Engineer: The target is a YkuS family protein from Bacillota. Its sequence: MERKIAVEDGLAPVKEFLRNKGYQVVGMQSGQQVDGAVVSGMDNNMMDIQNVVIDAPVVNARGKTPQDILQELESKWLH
The starting antibody, numbered sequentially along each chain, H: for heavy and L: for light: VH: DVQLQESGPSLVKPSQTLSLTCSVTGDSITRGQWSWIRKFPGNRLEYMGYVSIIGKTFYNPSLKSRISITRDTSKNQYYLDLNSVTTEDTATYYCANDGLDYWGQGTLVTVSA VL: DIVLTQSPATLSVTPGNSVSLSCRASQSVDMFVHWYQQKSHESPRLLIKASSTRMSGIPSRFSGSGSGTDFTLSINSVETEDFGMYFCQQELSNPETFGGGTKLEIK

Modelled complex:
């Protein structure tokens, strides 16, 4: 079973980590429906994400390890 | 504060299954990721695997499906089963949370005939 | 598996002096190395997360640095309670792996 996660292009270690954990990783502009998204933590990026209709959790990568990011996504998926 | 406590046998015979329990107090195990780590004689640490917040498991490939990590959310416990043990599995076994900032006290398990 | 090589294996120091402990990864782990202290008869204790982030409650004399393959834990003005084992761990590649440890002991 594989959830699909959109990851900002500048977050190469996060993409690698999530793929190694068995998730599908796509770009932010893929047009695909995703189960979650990871952004770099720039304020403008958070505003842009909020202006797009996203039914999935968004996690800010700033100051977090890839494992922290995955755990935050998982916590939000339980809602 | 979160507290973790390992329990189980201290002696296991070769070819048997090593089974340990980690009892968690101070938080629900559904809110965290829960790991097993072991320390061999000679101070070598090995990350064995974990069960995630959503119940997904990840195992160290070196354990080759001998390992199983499960949880019982109604008891707030999670478990390690390690099949087909040998004397090389003698180690102190620790349970720990997702940041590895809360660890149990560790339990020495000796595998001997 | 990513191999983490810690050096030196043993470091003898007089309290009050400063030391640096090395952790070298066999391939890049970006900044995702963590440092642990383990004293005799105790469980490991997380000191530094993600190369340089000191955990709450850890004395400011501990600091970490590095990225890629080379990481350092520094202890300024070592105190007697600091003696014990120090381990690095990477958390980018599966499986997570630990270094072999550096023993910090009184000179």
Structures and binding outcomes here are all computed, not measured, so experiments could disagree. First claim: the variant with H:Gln33 to Met, H:Ser52 to Thr and L:Asn94 to Thr is a better binder than the baseline. Agree or disagree?

Analyst: In the baseline, H:Gln33 in CDR-H1 only grazes the target's Gln67 and Gln71. H:Ser52 in CDR-H2 hydrogen-bonds to Glu74, and L:Asn94 in CDR-L3 sits near Lys21 without a firm contact. Agree; the variant is predicted to bind better, and it becomes the baseline. H:Met33 now packs against Leu70, Gln71 and Glu74, H:Thr52 keeps its hydrogen bond and adds packing on Glu74, and L:Thr94 hydrogen-bonds to Lys21. A likely contributor is the nonpolar methionine lying against Leu70, though the three mutations are not separated.

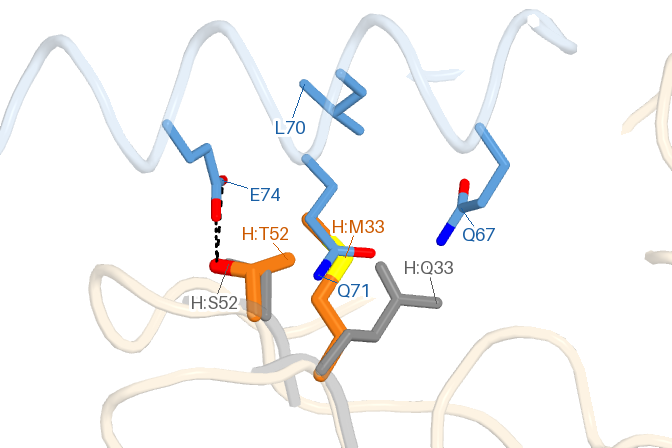
H:Gln33 to Met and H:Ser52 to Thr, with the old side chains in gray, the new ones in orange and the target's Gln67, Leu70, Gln71 and Glu74 in blue. These views use one predicted model apiece and draw its polar contacts as dashes; the text goes by what most predictions agree on, which may be fewer bonds.

Engineer: Thinking about H:Arg31 to Pro, H:Thr52 to Asp, L:Lys49 to Pro and L:Leu92 to Trp together. Worth it?

Analyst: H:Arg31 does little beyond brushing Gln71. H:Thr52 bonds to and packs on Glu74, L:Lys49, a framework residue, forms a salt bridge with Asp68, and L:Leu92 in CDR-L3 packs on Pro13 and Glu16. Probably not; a sharp fall in binding is predicted, and the baseline stays. The model gives no reliable view of the new contacts. Charge is a plausible culprit: H:Asp52 would put a negative group near Glu74, while L:Pro49 cannot pair with Asp68.

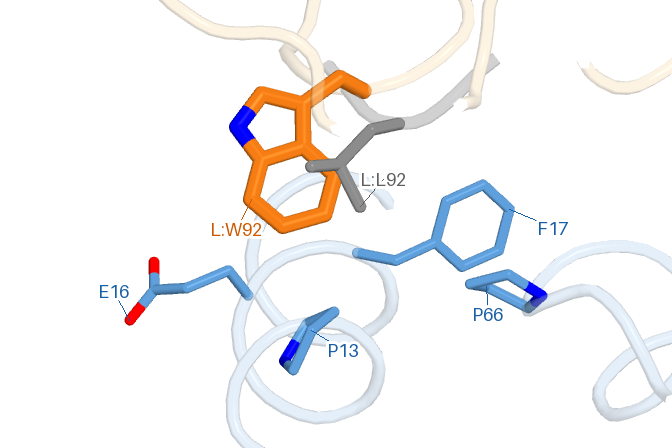
L:Leu92 to Trp, drawn with the target's Pro13, Glu16, Phe17 and Pro66.

Engineer: Should I prioritize H:Met33 to Gln with H:Lys56 to Arg when choosing which binders to make?

Analyst: H:Met33 packs on Leu70, Gln71 and Glu74; H:Lys56, in CDR-H2, lies close to Lys21 and Tyr23 with little real contact. No, deprioritize it; predicted binding falls, so the baseline holds. H:Arg56 actually gains hydrogen bonds to Tyr23 and the backbone of Lys21, plus packing on Tyr23. H:Gln33 gains a hydrogen bond to Gln67 but gives up the methionine's packing. That lost nonpolar contact may outweigh the gains, though the pair was tested together.

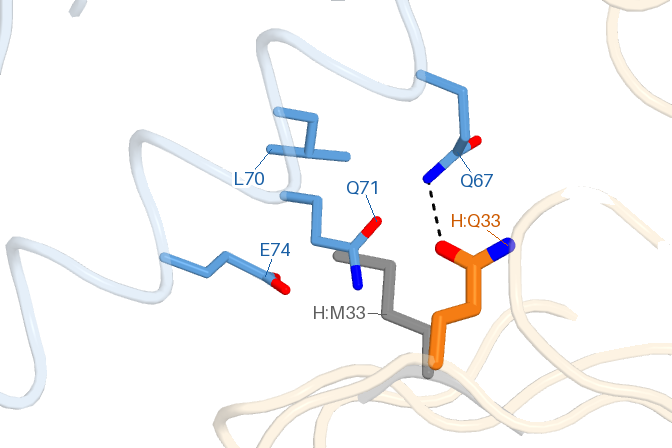
H:Met33 to Gln, beside the target's Gln67, Leu70, Gln71 and Glu74.

Engineer: Classify the effect of H:Met33 to Gln, H:Ile53 to Val and H:Phe58 to Tyr on binding to the target as increased, decreased, or unchanged.

Analyst: H:Met33 has the packing just described. H:Ile53 packs on Gln71 and Leu78 and makes a backbone hydrogen bond to Glu74, while H:Phe58 packs on Lys21; both sit in CDR-H2. Decreased, by prediction, and the baseline is kept. H:Gln33 again turns to Gln67, and H:Val53 holds Glu74 and Leu78 but loses Gln71 and the backbone bond. H:Tyr58 still packs on Lys21. Less nonpolar surface at 33 and 53 is a reasonable explanation, with the shares unknown.

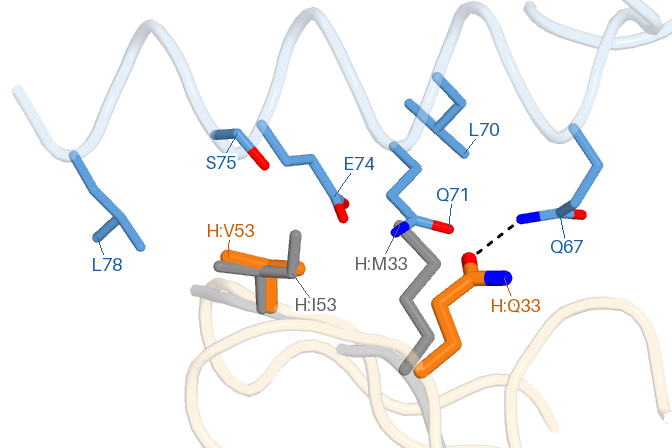
H:Ile53 to Val and H:Met33 to Gln, with the target's Gln67, Leu70, Gln71, Glu74, Ser75 and Leu78.

Engineer: Claim: the variant with H:Phe58 to Ser and L:Lys49 to Met is a better binder than the baseline. Agree or disagree?

Analyst: H:Phe58 packs on Lys21, and L:Lys49 is salt-bridged to Asp68. Disagree; it is predicted to bind much worse, and the baseline is unchanged. There is no trustworthy model of where the new side chains go. Serine is small and polar where phenylalanine offered a broad surface, and methionine has no charge to answer Asp68. Either loss could matter.

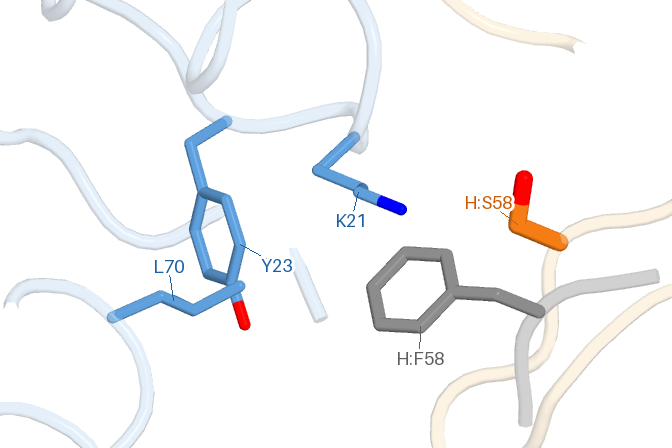
H:Phe58 to Ser, near the target's Lys21, Tyr23 and Leu70.

Engineer: Thinking about H:Thr52 to Lys, H:Lys56 to His and L:Asp30 to Trp for the binder. Worth it?

Analyst: H:Thr52 bonds to and packs on Glu74, H:Lys56 sits loosely by Lys21 and Tyr23, and L:Asp30 in CDR-L1 packs on Pro13. Probably not; predicted binding drops steeply, and the baseline stays put. The interface can't be modelled with confidence, so the contacts do not explain the drop. A lysine near Glu74 looks favorable on charge alone, so size at H:52 or L:30 may be the trouble.

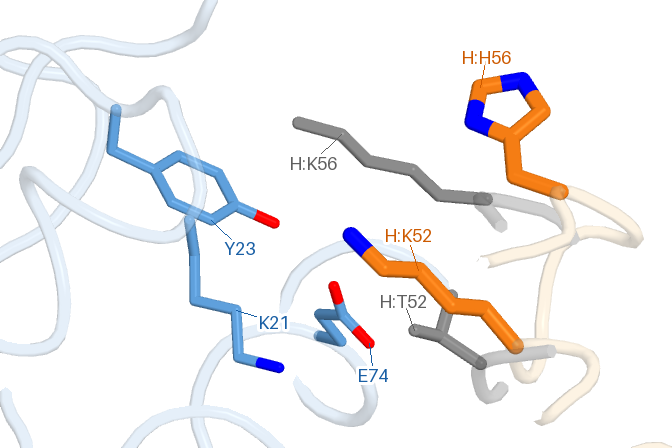
H:Thr52 to Lys and H:Lys56 to His, shown with the target's Lys21, Tyr23 and Glu74.

Engineer: Should I prioritize H:Asp98 to Asn, L:Asp30 to Leu and L:Leu92 to Tyr?

Analyst: H:Asp98, in CDR-H3, merely skims Gln67 and Gln71. L:Asp30 packs on Pro13, and L:Leu92 on Pro13 and Glu16. No, deprioritize it; a large loss of binding is predicted, and the baseline remains. Yet H:Asn98 gains a hydrogen bond to and packing on Gln67, L:Leu30 still packs on Pro13, and L:Tyr92 hydrogen-bonds to Glu16. The listed contacts don't account for so large a loss; the clearest deficit is L:92's packing on Pro13.

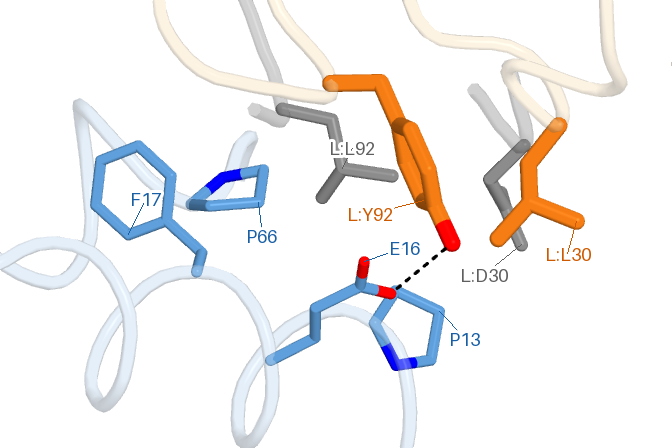
L:Leu92 to Tyr and L:Asp30 to Leu, around the target's Pro13, Glu16, Phe17 and Pro66.

Engineer: Classify the effect of H:Gly32 to Met, H:Met33 to Leu, H:Asp98 to Asn and L:Glu96 to Trp: increased, decreased, or unchanged?

Analyst: H:Gly32 in CDR-H1 barely reaches Gln71, H:Met33 packs on Leu70, Gln71 and Glu74, and H:Asp98 skims Gln67 and Gln71. L:Glu96 in CDR-L3 forms a salt bridge with Lys21. Decreased, and strongly, in the predictions; the baseline carries on. The variant's contacts are too uncertain to read. Losing the negative charge opposite Lys21 is a sensible suspect, but four mutations changed at once.

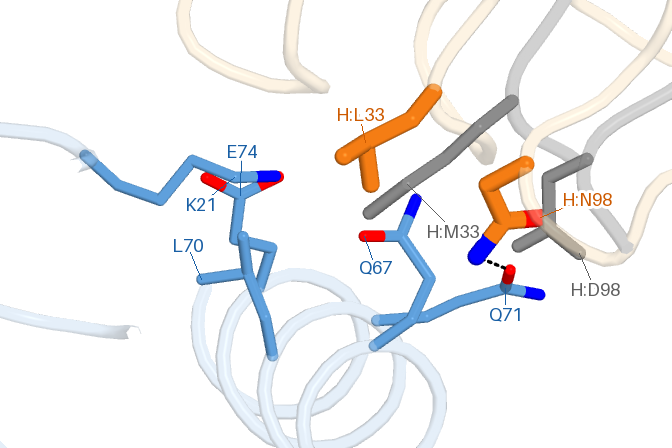
H:Met33 to Leu and H:Asp98 to Asn, with the target's Lys21, Gln67, Leu70, Gln71 and Glu74.

Engineer: Claim: the variant with H:Thr52 to Gly and H:Asp98 to Phe is a better binder than the baseline. Agree or disagree?

Analyst: H:Thr52 hydrogen-bonds to and packs on Glu74; H:Asp98 has only marginal contact with Gln67 and Gln71. Agree; better binding is predicted, and both mutations enter the baseline. H:Phe98 packs on Gln67 and Leu70. H:Gly52 gives up the bond to Glu74, and H:Tyr50 loses its hydrogen bonds to Lys21 and Gln67, while H:Ile53 gains packing on Glu74 and H:Ile54 on Arg3 and Trp77. The aromatic ring's nonpolar contact with Leu70 probably helps repay the lost polar bonds.

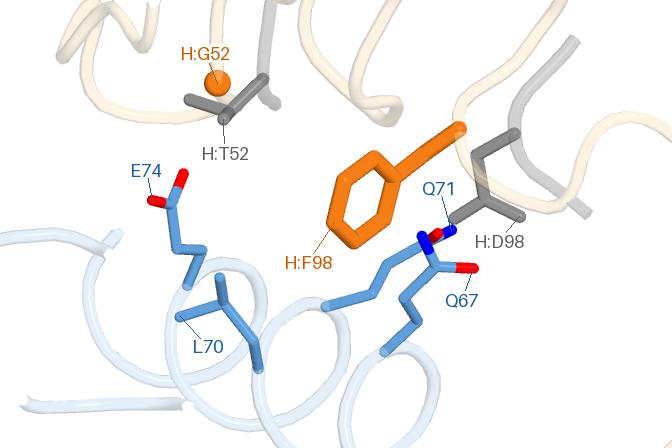
H:Asp98 to Phe and H:Thr52 to Gly, alongside the target's Gln67, Leu70, Gln71 and Glu74.

Engineer: Thinking about H:Phe98 to Ile, H:Gly99 to Ser and L:Glu96 to Met. Worth it?

Analyst: H:Phe98 packs on Gln67 and Leu70, and neighboring H:Gly99 just reaches Gln67. L:Glu96 is salt-bridged to Lys21 and hydrogen-bonded to Gln67. Probably not; binding is predicted to fall a long way, and the baseline stands. H:Ile98 keeps Gln67 but loses Leu70, H:Ser99 only nears Asp68, and L:Met96 packs on Gln67 without the salt bridge. An uncharged side chain facing Lys21 is a likely part of the cost, as is the smaller group at H:98.

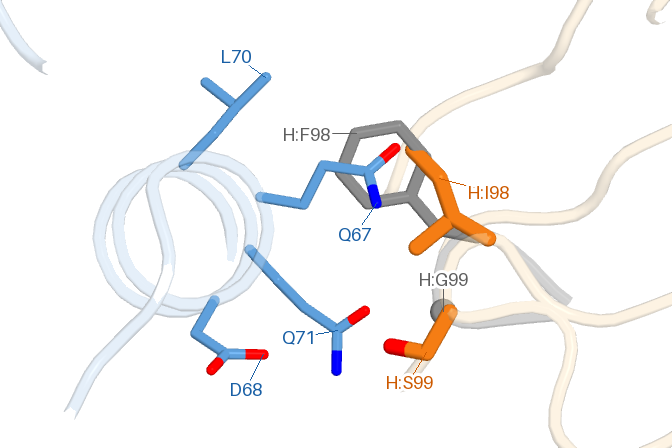
H:Phe98 to Ile and H:Gly99 to Ser, near the target's Gln67, Asp68, Leu70 and Gln71.

Engineer: Should I prioritize H:Ile54 to Val, H:Phe58 to Val, H:Gly99 to Leu and L:Leu92 to Val?

Analyst: H:Ile54 in CDR-H2 packs on Arg3 and Trp77 and makes a backbone hydrogen bond to Glu74. H:Phe58 packs on Lys21, H:Gly99 hardly meets Gln67, and L:Leu92 packs on Pro13. Yes, prioritize it; predicted binding rises, and all four mutations join the baseline. H:Leu99 packs on Gln67 and Gln71. H:Val54 keeps Trp77 and the backbone bond but drops Arg3, H:Val58 still covers Lys21, and L:Val92 shifts to Glu16. The added leucine surface is the likeliest help, though nothing isolates it.

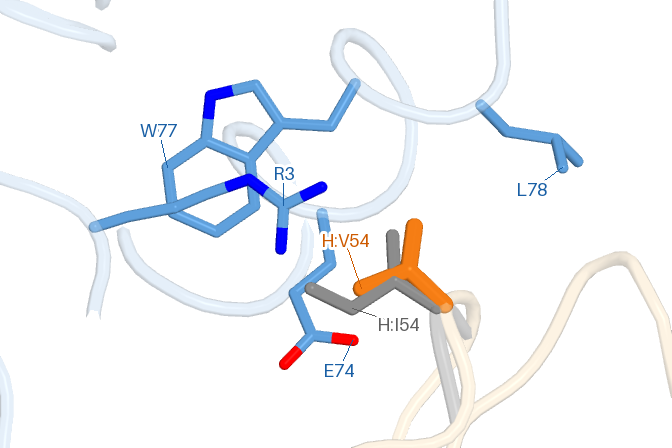
H:Ile54 to Val, beside the target's Arg3, Glu74, Trp77 and Leu78.

Engineer: Classify the effect of H:Gly52 to Met, H:Lys56 to Phe, L:His34 to Asn and L:Ser93 to Phe.

Analyst: H:Gly52 just touches Glu74. H:Lys56 is now well engaged, with a salt bridge to Glu2, a hydrogen bond to the backbone of Lys21 and packing on Tyr23. L:His34 in CDR-L1 lies near Thr65 and Gln67, and L:Ser93 in CDR-L3 near Glu16 and Asn20, both lightly. Decreased, with a large predicted drop; the baseline is retained. The new arrangement can't be resolved in the model. Phenylalanine at H:56 cannot pair with Glu2, which may be one cause among several.

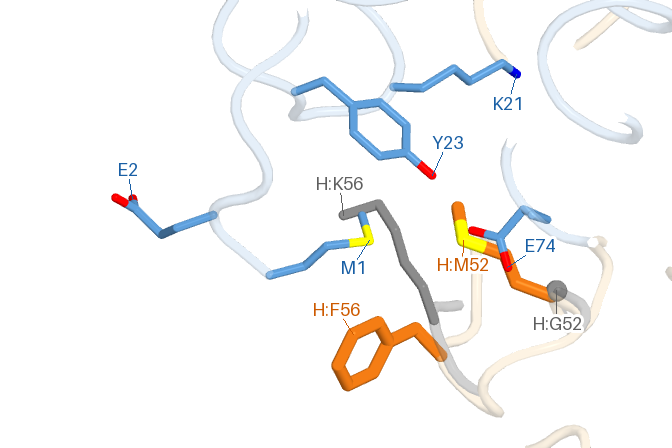
H:Lys56 to Phe and H:Gly52 to Met, with the target's Met1, Glu2, Lys21, Tyr23 and Glu74.

Engineer: Claim: the variant with H:Tyr50 to Phe and L:Thr94 to Phe is a better binder than the baseline. Agree or disagree?

Analyst: H:Tyr50 in CDR-H2 packs on Lys21. L:Thr94 packs on Asn20, makes a backbone hydrogen bond to it, and hydrogen-bonds to Lys21. Disagree; much worse binding is predicted, and the baseline is not replaced. H:Phe50 still packs on Lys21, and L:Phe94 packs on Asn20 and Lys21 but makes neither hydrogen bond. H:Lys56 also loses Glu2 and the Lys21 backbone. A bulky, nonpolar ring seems a poor substitute for threonine in this polar spot.

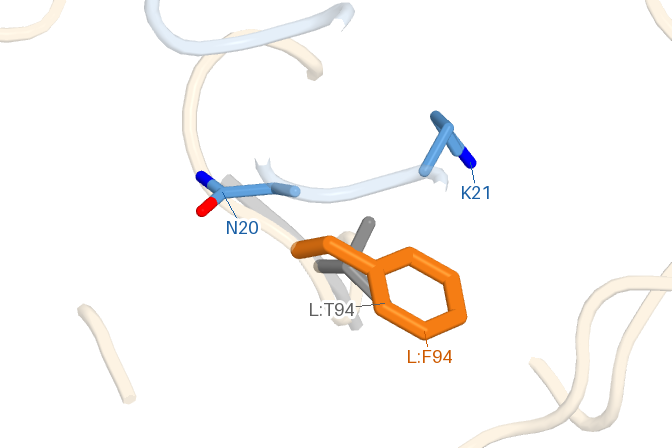
L:Thr94 to Phe, next to the target's Asn20 and Lys21.

Engineer: Thinking about H:Val58 to Phe with H:Phe98 to Trp. Worth it?

Analyst: H:Val58 packs on Lys21, and H:Phe98 on Gln67 and Leu70. Probably not; predicted binding falls, and the baseline is kept. H:Trp98 actually touches more: Phe17, Gln67, Leu70 and Gln71, with a hydrogen bond to the backbone of Gln67. H:Phe58 keeps Lys21. On the light chain, L:Thr94 loses its backbone bond to Asn20, and L:Val92 trades Glu16 for Pro13. The direct contacts do not explain the fall; the larger ring may disturb its surroundings.

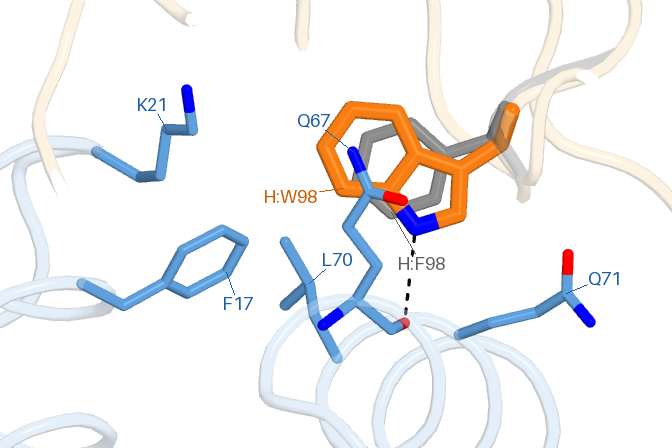
H:Phe98 to Trp, among the target's Phe17, Lys21, Gln67, Leu70 and Gln71.

Engineer: Should I prioritize H:Met33 to Gln, H:Lys56 to Ser and L:Glu91 to Ala?

Analyst: H:Met33 packs on Leu70, Gln71 and Glu74, and H:Lys56 holds Glu2, Tyr23 and the Lys21 backbone. L:Glu91 in CDR-L3 hydrogen-bonds to Thr65 and the backbone of Gln67, and packs on Gln67. No, deprioritize it; predicted binding falls heavily, and the baseline survives. H:Gln33 bonds to Glu74 but loses Leu70, H:Ser56 keeps only a faint touch on Glu74, and L:Ala91 makes no hydrogen bonds. The shorter side chains at H:56 and L:91 plausibly cost much of the polar network.

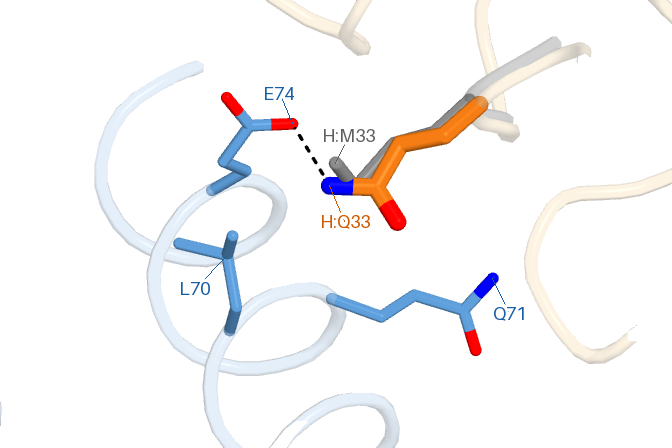
H:Met33 to Gln, with the target's Leu70, Gln71 and Glu74.

Engineer: Classify the effect of H:Met33 to Arg, H:Val54 to Lys and L:Glu91 to Val.

Analyst: H:Met33 and L:Glu91 have the contacts just given; H:Val54 packs on Trp77 and makes a backbone hydrogen bond to Glu74. Decreased, again by a wide predicted margin, so the baseline is untouched. No dependable contacts can be assigned to the variant. Charged side chains replacing nonpolar ones against Leu70 and Trp77 are a probable problem, and valine cannot replace L:Glu91's side-chain hydrogen bonds.

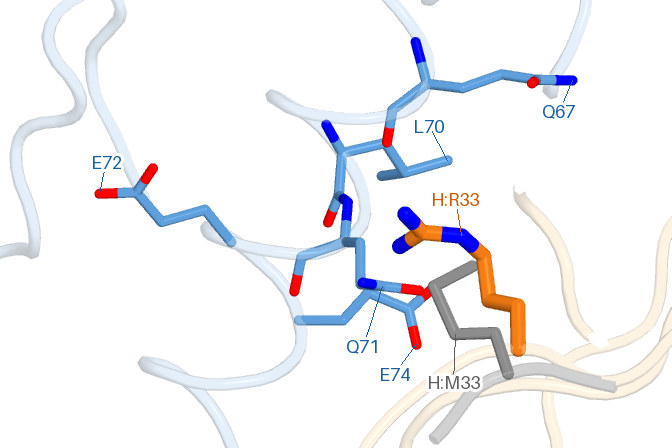
H:Met33 to Arg, the variant laid onto the earlier design's pose, with the target's Gln67, Leu70, Gln71, Glu72 and Glu74.

Engineer: Claim: the variant with H:Met33 to Gln, H:Ile53 to Ser, L:Glu91 to Ala and L:Glu96 to Tyr is a better binder than the baseline. Agree or disagree?

Analyst: H:Met33 and L:Glu91 are as before. H:Ile53 packs on Glu74, Ser75 and Leu78 with a backbone hydrogen bond to Glu74, and L:Glu96 is salt-bridged to Lys21. Disagree; binding is predicted to be far weaker, and the baseline persists. The model is too unsure to show what replaces those contacts. Serine offers Leu78 little nonpolar surface, and tyrosine lacks the charge for Lys21; either may contribute.

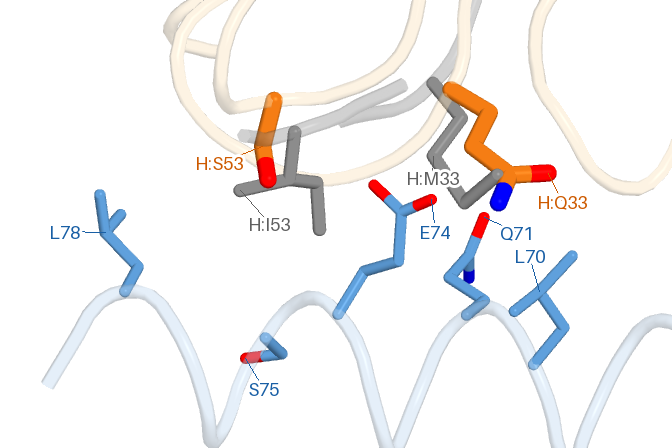
H:Ile53 to Ser and H:Met33 to Gln, the variant laid onto the earlier design's pose, with the target's Leu70, Gln71, Glu74, Ser75 and Leu78.

Engineer: Thinking about H:Phe98 to Tyr, L:Phe32 to Val, L:Val92 to Ala and L:Thr94 to Ser. Worth it?

Analyst: H:Phe98 packs on Gln67 and Leu70, L:Phe32 in CDR-L1 on Pro13, Thr65 and Pro66, and L:Val92 on Glu16. L:Thr94 holds Asn20 and Lys21. Probably not; a drop in binding is predicted, and the baseline stays. H:Tyr98 loses Leu70, L:Val32 keeps only Pro66, L:Ala92 just brushes Phe17, and L:Ser94 keeps only the Lys21 bond. The three smaller light-chain side chains likely cover less of the target.

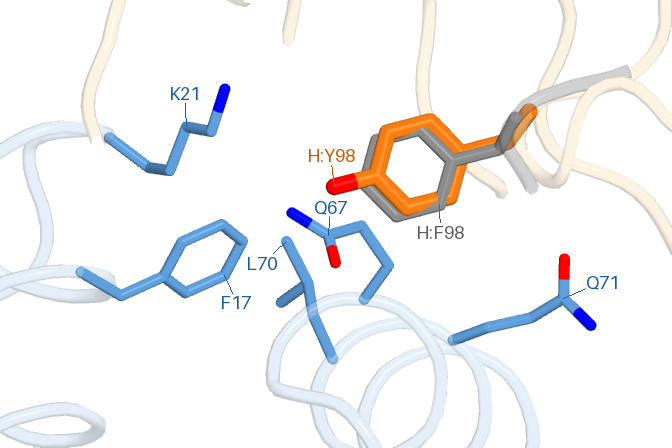
H:Phe98 to Tyr, near the target's Phe17, Lys21, Gln67, Leu70 and Gln71.

Engineer: Which design comes out on top?

Analyst: The baseline set by H:Ile54 to Val, H:Phe58 to Val, H:Gly99 to Leu and L:Leu92 to Val, which also carries H:Met33, H:Gly52, H:Phe98 and L:Thr94. Its predicted gain over the start is large.
The final sequences: VH: DVQLQESGPSLVKPSQTLSLTCSVTGDSITRGMWSWIRKFPGNRLEYMGYVGIVGKTVYNPSLKSRISITRDTSKNQYYLDLNSVTTEDTATYYCANFLLDYWGQGTLVTVSA VL: DIVLTQSPATLSVTPGNSVSLSCRASQSVDMFVHWYQQKSHESPRLLIKASSTRMSGIPSRFSGSGSGTDFTLSINSVETEDFGMYFCQQEVSTPETFGGGTKLEIK

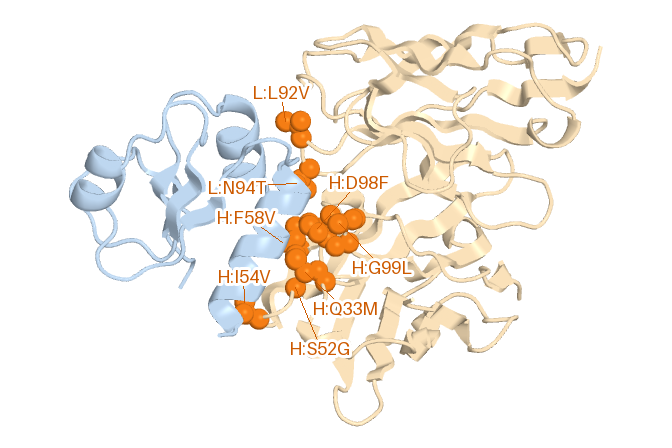
The whole final complex, with the target in pale blue, the binder in pale orange and the side chains that differ from the start as orange spheres.

Engineer: So what does this target want from a binder?

Analyst: The predictions favor a nonpolar heavy-chain center framed by matched charges. For the center, keep methionine at H:33 and phenylalanine at H:98, both against Leu70, with leucine at H:99 over Gln67 and Gln71. Every replacement tried for that methionine or phenylalanine came in a losing variant, even those gaining hydrogen bonds. Keep isoleucine at H:53 for Leu78 and valine at H:54 for Trp77. At H:58, valine or phenylalanine can cover Lys21.

For the charges, keep H:Lys56 for Glu2, L:Lys49 for Asp68 and L:Glu96 for Lys21, and keep L:Glu91 for its hydrogen bonds to Thr65 and Gln67. On the light chain, L:Phe32 covers Pro13 and Pro66, a mid-sized nonpolar residue suits L:92, and threonine suits L:94.

Avoid large or charged side chains at H:52, where glycine sits in the best design, and aromatic ones at L:92 and L:94. Hold all this with some doubt: mutations always came in groups, so no single position's effect is proven, even within the predictions.